The binder covers a mostly helical face of a putative AraC family transcriptional regulator from Enterobacterales. Aromatic and aliphatic side chains form the middle of this surface, with charged residues and short loops around them.

Target sequence: MNNQSTFCSELINWIENNINERLHLDDIALKSGYSKWHLQRLFKNNTGISLGLFIKRRKLEFAYNDILTKKDTITEIALNYGFESLQGFTRAFTRRYQFPPSDIRKNRLRE

Starting binder, a 78-residue minibinder: QRRHYPGPLREPAHEFSLLMFFFGFYARHLMLPPLERATRDLAALLRRHPVFREEFEEKSRRDGIPPAAVEAVRRAAA

Computed backbone of the complex, before any changes:
């Protein structure tokens, strides 16, 4: 039995069910009893990407859906998912999706 | 799926959800040293914010957490 693989699978499931919270890697590490560095290596060894990157990607996916479906401003959506600024969110979003969040929202409204 | 808590409780609710996950994982897999820490931390949270005690009981039943581990938290939170 591989407790590290099971730990990562259960942690992924927990994150996916709780992503609409302000998830911070520091808090996860503190509550786990692992150092942040050890937790990220353990997660990467079992999943192929660091826990921090996994969390960021999931937050961007949910933010994408909120941009399409909610009336909240892009700034409010960014803050809801724990980004410290609109500028940082916009940069991460654009790197991930090749378009800024405002473009995605604008295309929603053409209907 | 999350219970809704008032604004001042949102940060403690986040902390509870994290502690509850790790407590549950360590209890189900009998990882005793981290379980002892998780039990202490979760009990301290329940003393500070008793409103989470009902959710603790519900999630413990739902997630099949061993009764002895649940009782240890109850004792520590008393």
């Amino acid at each position: 039995m591989n407790n590290q693989s099971t730990f990562c699978s259960e942690l992924i499931n927990w994150i996916e069910n709780n992503i609409n919270e302000r998830l911070h890697l520091d808090d996860i590490a503190l509550k786990s009893g692992y150092s942040k560095w050890h937790l990220q290596r353990l997660f990467k060894n079992n999943t192929g990407i660091s826990l921090g990157l996994f969390i960021k990607r999931r937050k961007l996916e949910f933010a994408y859906n909120d941009i399409l479906t909610k009336k909240d401003t892009i700034t409010e959506i960014a803050l809801n998912y724990g980004f410290e600024s609109l500028q940082g969110f916009t940069r991460a979003f654009t790197r991930r999706y090749q378009f800024p969040p405002s473009d995605i929202r604008k295309n929603r409204l053409r209907e | 799926q999350r219970r809704h808590y008032p604004g001042p409780l949102r940060e403690p609710a986040h902390e509870f959800s994290l502690l509850m996950f790790f407590f549950g994982f360590y209890a189900r897999h009998l990882m005793l040293p981290p379980l002892e820490r998780a039990t202490r931390d979760l009990a301290a949270l329940l003393r500070r914010h008793p409103v989470f005690r009902e959710e603790f009981e519900e999630k413990s039943r739902r997630d099949g957490i061993p009764p002895a581990a649940v009782e240890a938290v109850r004792r520590a939170a008393a």

All structures and outcomes here come from computation, and no affinity has been measured.

At the start, the binder's first helix lays L18, F21, F22 and F25 across a patch formed by target F7, L11, W14 and I28. Each round is compared with the best design so far, the incumbent.

## Round 1: E11I, L18K, F21L

With E11I, L18K and F21L, the binder is predicted to bind far more weakly. Binder E11 only grazes target R22, but L18 and F21 both rest on target W14, with L18 also reaching I28 and F21 reaching L11. The variant has no reliable pose. Putting a charge into this greasy patch while shrinking a neighbouring ring is a plausible cause, though the swaps cannot be separated.

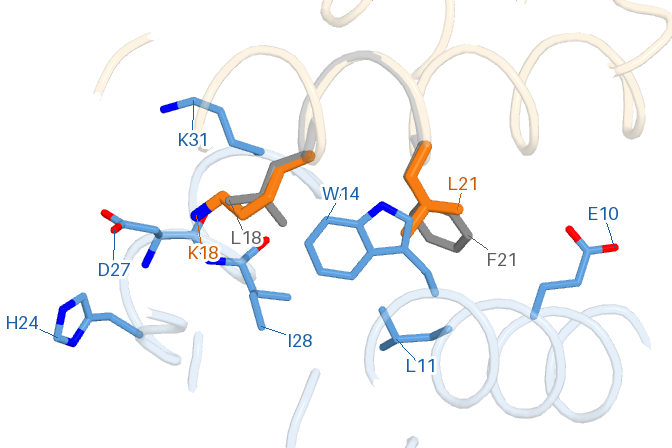
L18K and F21L laid onto the earlier pose near target L11, W14 and I28, with old side chains gray, new ones orange and target residues blue. The close-ups each come from a single predicted structure, whose polar contacts are dashed; the description keeps to bonds found in a majority of the models.

## Round 2: E11D, L19V, F22W

Together, E11D, L19V and F22W are predicted to destabilize the complex. In the incumbent, binder L19 lies against target K31, and F22 sits among target F7, I28, K31 and S32. Tryptophan may be too bulky there, but with no trustworthy pose and two other swaps, that remains a guess.

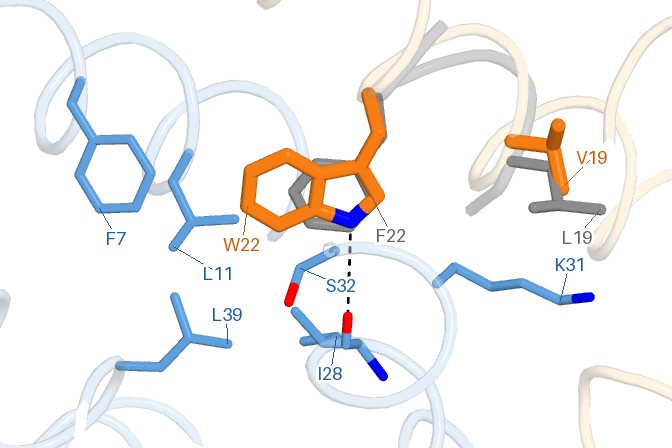
F22W and L19V near target F7, I28, K31 and S32.

## Round 3: F22Y

F22Y is predicted to bind more tightly and becomes the incumbent. The ring still meets target F7, K31 and S32, and its packing on target I28 gives way to a hydrogen bond with that residue's backbone. The added hydroxyl seems to find a polar partner at little cost in size. Elsewhere, binder H29 and R37 pick up target N3 and G33, while binder E15 loses its salt bridge to target K31.

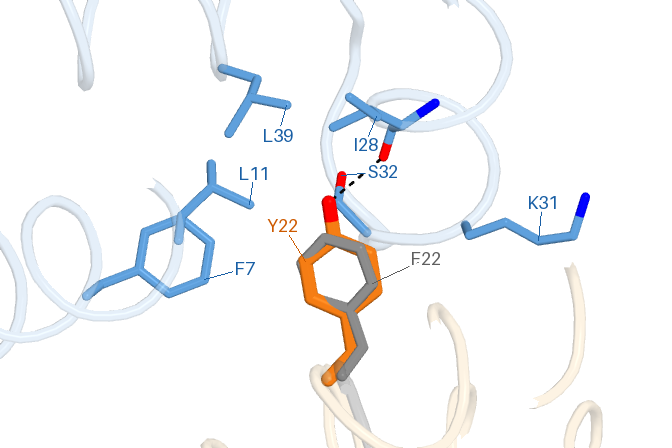
F22Y beside target F7, I28, K31 and S32.

## Round 4: H14L

A large predicted gain in binding follows H14L, which is carried forward. The histidine lay against target W14, R22 and L23. Leucine keeps W14 and L23 and trades R22 for N18 and E21, and its nonpolar side chain probably suits the tryptophan and leucine better. Binder R10 also gains a salt bridge to target E21 and E15 regains its own, although binder E11 loses one to target R22.

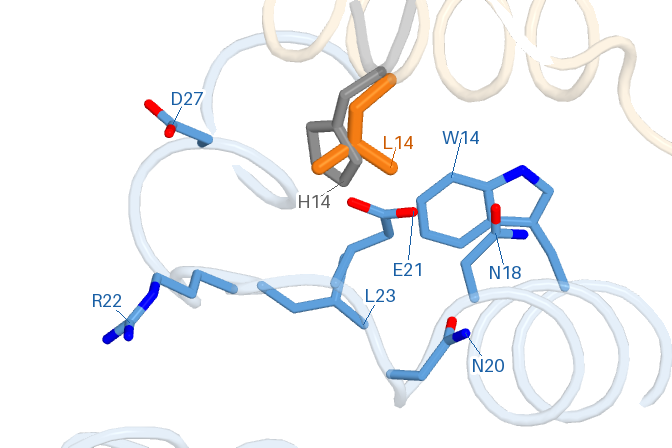
H14L among target W14, N18, E21, R22 and L23.

## Round 5: R10N

R10N is predicted to weaken binding. Arginine forms a salt bridge with target E21, whereas the shorter, neutral asparagine rests on target R22. The pose shifts, binder L14 loses target E21 and L23, and binder R2 loses its hydrogen bond to target N18. R10 may therefore help hold this end of the helix in place.

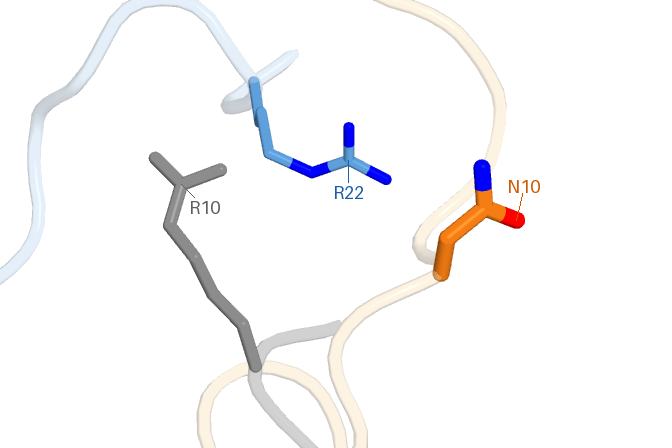
R10N near target R22, with the old binder laid onto the new pose.

## Round 6: G24R, H29Q, R37K

The combination of G24R, H29Q and R37K is predicted to stabilize the complex, and all three enter the incumbent. Binder G24 had no steady contact, while R24 forms a salt bridge with target E10 as binder R28 loses its own. Q29 touches target N3 more lightly than the histidine did, and K37, on the second helix, settles against target G33, which the arginine only brushed. The gain cannot be assigned to any one swap.

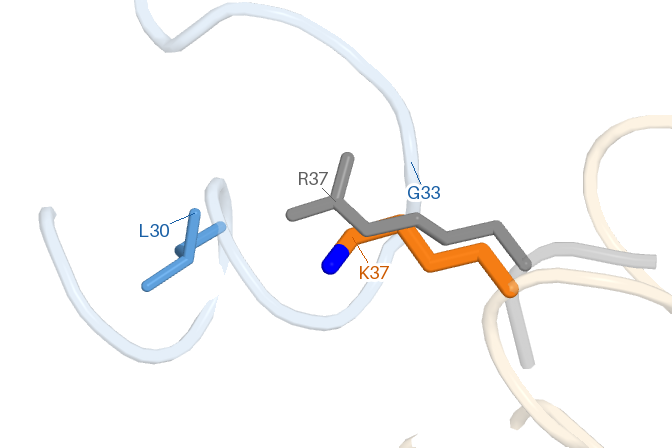
R37K near target L30 and G33.

## Round 7: R2K

Predicted binding is essentially unchanged by R2K, so the incumbent stays. At this binder loop position, lysine keeps the hydrogen bond to target N18 but drops the salt bridge to target E21. That bridge appears dispensable, perhaps because binder R10 already pairs with the same glutamate.

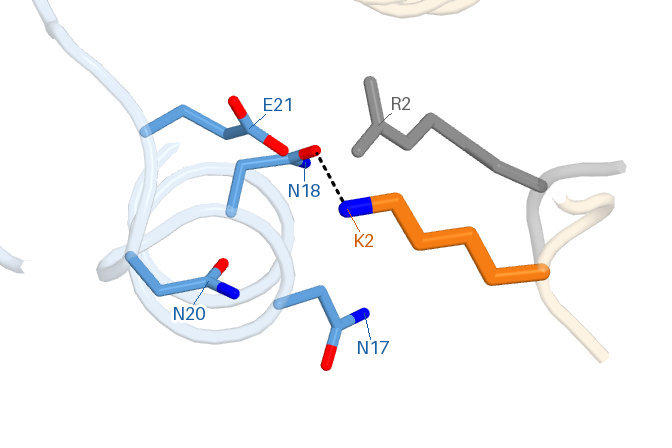
R2K near target N18 and E21.

## Round 8: R10P, L19I, F21L

R10P, L19I and F21L are together predicted to destabilize the complex severely. Proline gives up the arginine's contacts with target N20 and E21. Binder I19 still meets target K31, but L21 no longer reaches target L11 as the phenylalanine did. The pose moves, taking binder L14 off target L23 and binder F25 off target T6 and E10. Both the lost arginine and the smaller core residue could contribute.

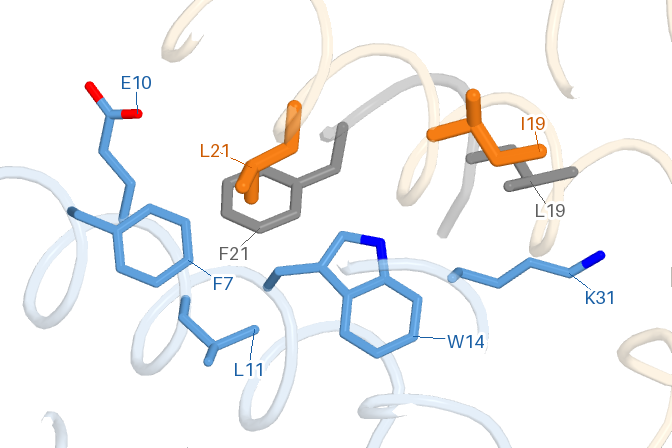
F21L and L19I near target F7, L11, W14 and K31.

## Round 9: R24Y

R24Y is predicted to bind about as well as the incumbent and is not kept. The salt bridge to target E10 disappears, and tyrosine finds no lasting partner. This suggests that the bridge itself supplied little of the gain in round 6.

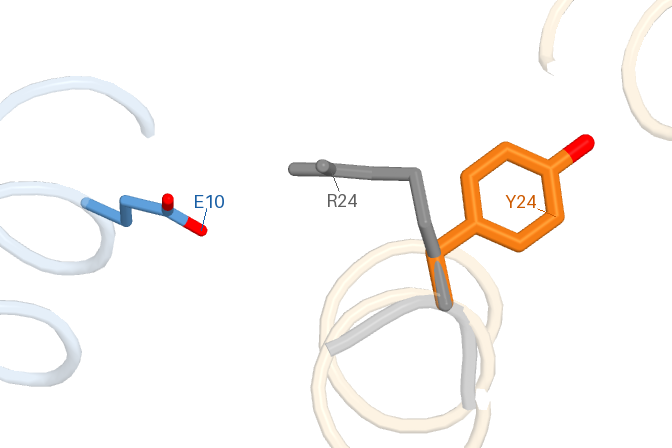
R24Y near target E10.

## Round 10: R10S, P34A, K37R

Much weaker binding is predicted for R10S with P34A and K37R. Serine loses the hydrogen bond to the backbone of target N20 and the salt bridge to target E21. On the second helix, alanine loses only a faint touch on target S32, and arginine meets target G33 as lysine did. Given round 5, R10S is the likeliest cause, though it is not isolated here.

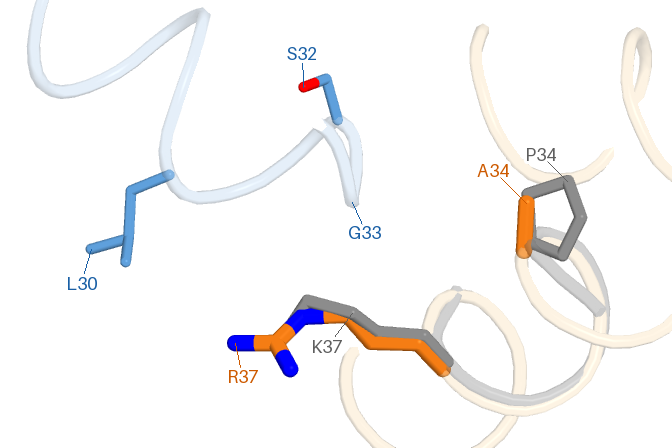
K37R and P34A near target L30, S32 and G33.

## Round 11: M31E

The single swap M31E is predicted to destabilize the complex. This binder loop residue goes from skimming target Y34 to skimming target N3, which hardly explains the result. The cost may be indirect: binder R10 loses its bonds to target N20 and E21, and binder L14 also leaves E21.

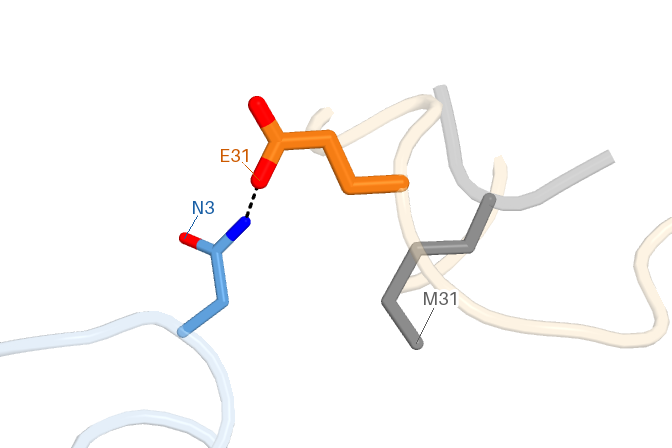
M31E near target N3, with the old binder laid onto the new pose.

## Round 12: F25Y, Q29D, K37R

With F25Y, Q29D and K37R, predicted binding weakens. Binder Y25 keeps target F7 and E10 but exchanges packing on T6 for a hydrogen bond to the backbone of N3. Binder D29 loses the light touch on N3, R37 moves from target G33 to bond with the backbone of target L30, and R28 regains its bridge to E10. These new polar contacts evidently do not compensate, possibly for poorer packing or for an aspartate near the acidic E10.

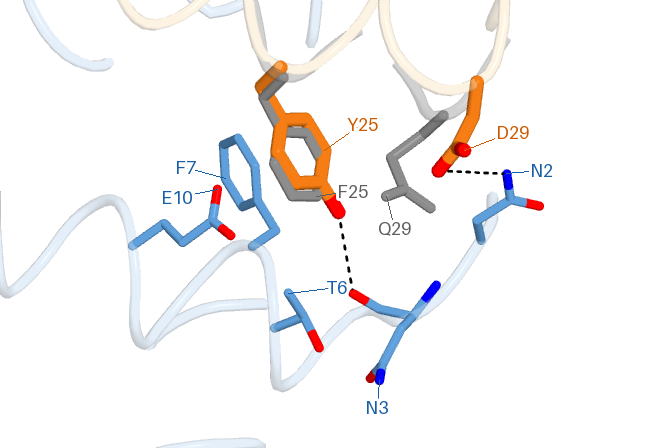
F25Y and Q29D near target N3, T6, F7 and E10.

## Round 13: L19M

L19M makes no appreciable difference to predicted binding, and leucine stays. Either side chain lies against target K31, whose hydrocarbon stem can plausibly accommodate both. Binder R24 loses its salt bridge to target E10, again with no evident cost.

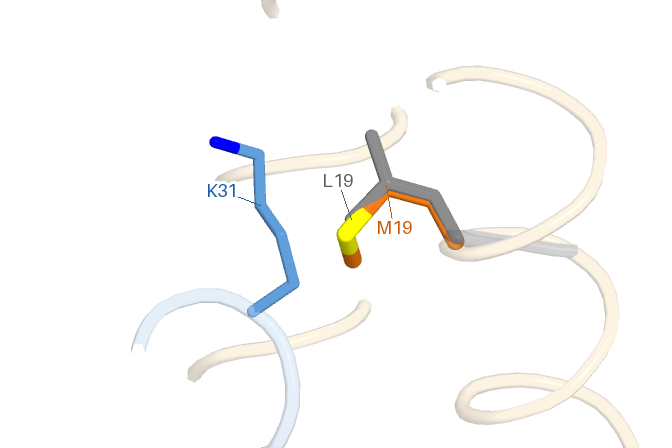
L19M beside target K31.

## Round 14: R10N, L14V, L18I

The variant carrying R10N, L14V and L18I is predicted to bind much more weakly. Binder N10 has no stable contact, and V14 abandons the leucine's site by target W14 and L23, only grazing R22. Binder I18 keeps target W14 and K31 but meets D27 instead of I28. The pose shifts, and binder Y26 stops packing on target S32. R10N was already unfavorable alone, and the two β-branched side chains may add a poorer fit.

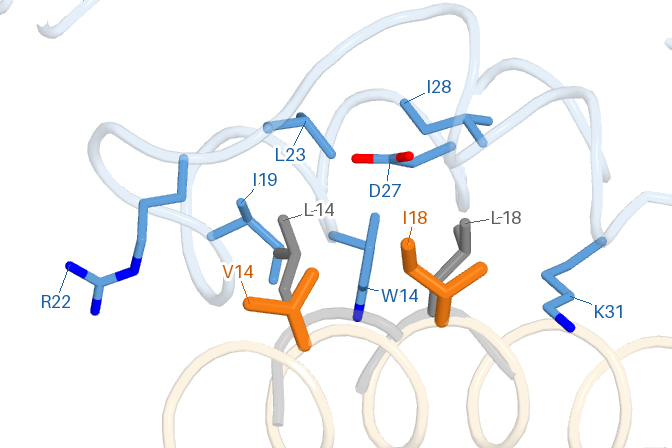
L18I and L14V near target W14, R22, L23, D27 and I28.

## Round 15: F25R

F25R alone is predicted to destabilize the complex greatly. The phenylalanine covers target T6, F7 and E10, and no dependable pose emerges without it. Although arginine could in principle pair with E10, the site seems to need the ring's nonpolar packing more.

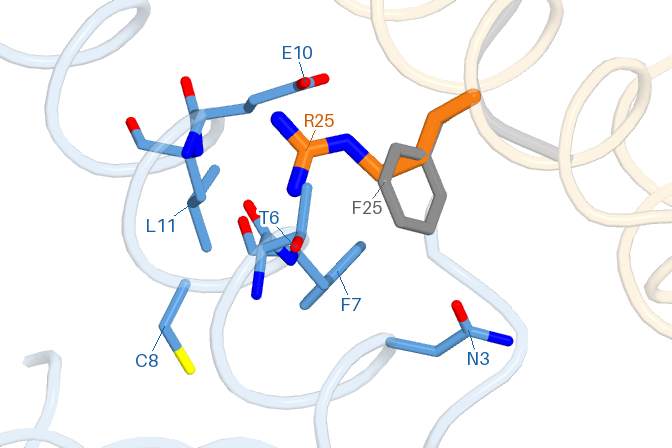
F25R laid onto the earlier pose near target T6, F7 and E10.

## Round 16: L18A, R24E, Q29G

L18A, R24E and Q29G bring a steep fall in predicted binding. The variant cannot be placed with confidence, so explanations rest on the old contacts. Alanine would leave a gap against target W14, I28 and K31, and glutamate would face the like charge of target E10. Glycine removes only a slight contact with target N3 but could loosen the helix. Their separate shares are unknown.

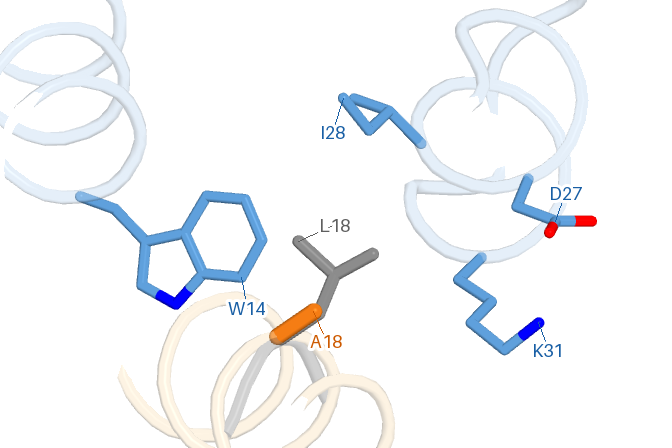
L18A laid onto the earlier pose near target W14, I28 and K31.

## The final design

The best design is the one from round 6, carrying H14L, F22Y, G24R, H29Q and R37K. It is predicted to bind far more tightly than the start, with a confidently modelled interface.

Final sequence: QRRHYPGPLREPALEFSLLMFYFRFYARQLMLPPLEKATRDLAALLRRHPVFREEFEEKSRRDGIPPAAVEAVRRAAA

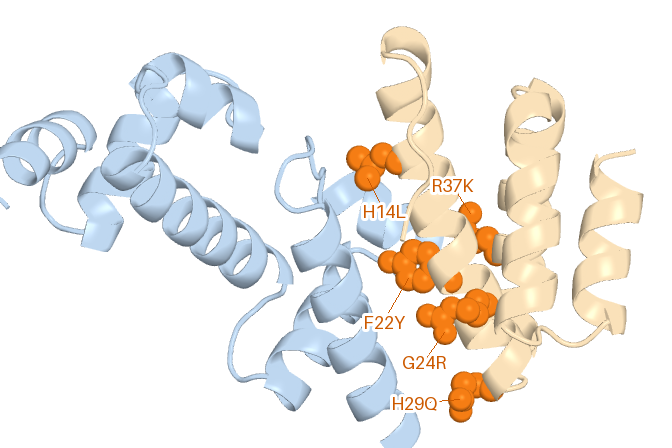
The whole final complex, with the target pale blue, the binder pale orange and side chains that differ from the start as orange spheres.

## What this target wants

The predictions favor a nonpolar stripe along the binder's first helix: leucine at 14 against target W14 and L23, leucine at 18 against W14 and I28, and phenylalanines at 21 and 25 over the F7 region. Support for positions 14 and 25 comes from single swaps, and for 18 and 21 only from combined ones. Tyrosine is preferred at binder position 22, where it reaches the backbone of target I28, and arginine at 10, where it engages target N20 and E21.

Binder positions 2, 19 and 24 tolerate lysine, methionine and tyrosine respectively, so not every salt bridge needs preserving. The predictions argue against charged or smaller side chains in the nonpolar stripe, replacing R10 with a short neutral residue, and placing glutamate at binder position 31.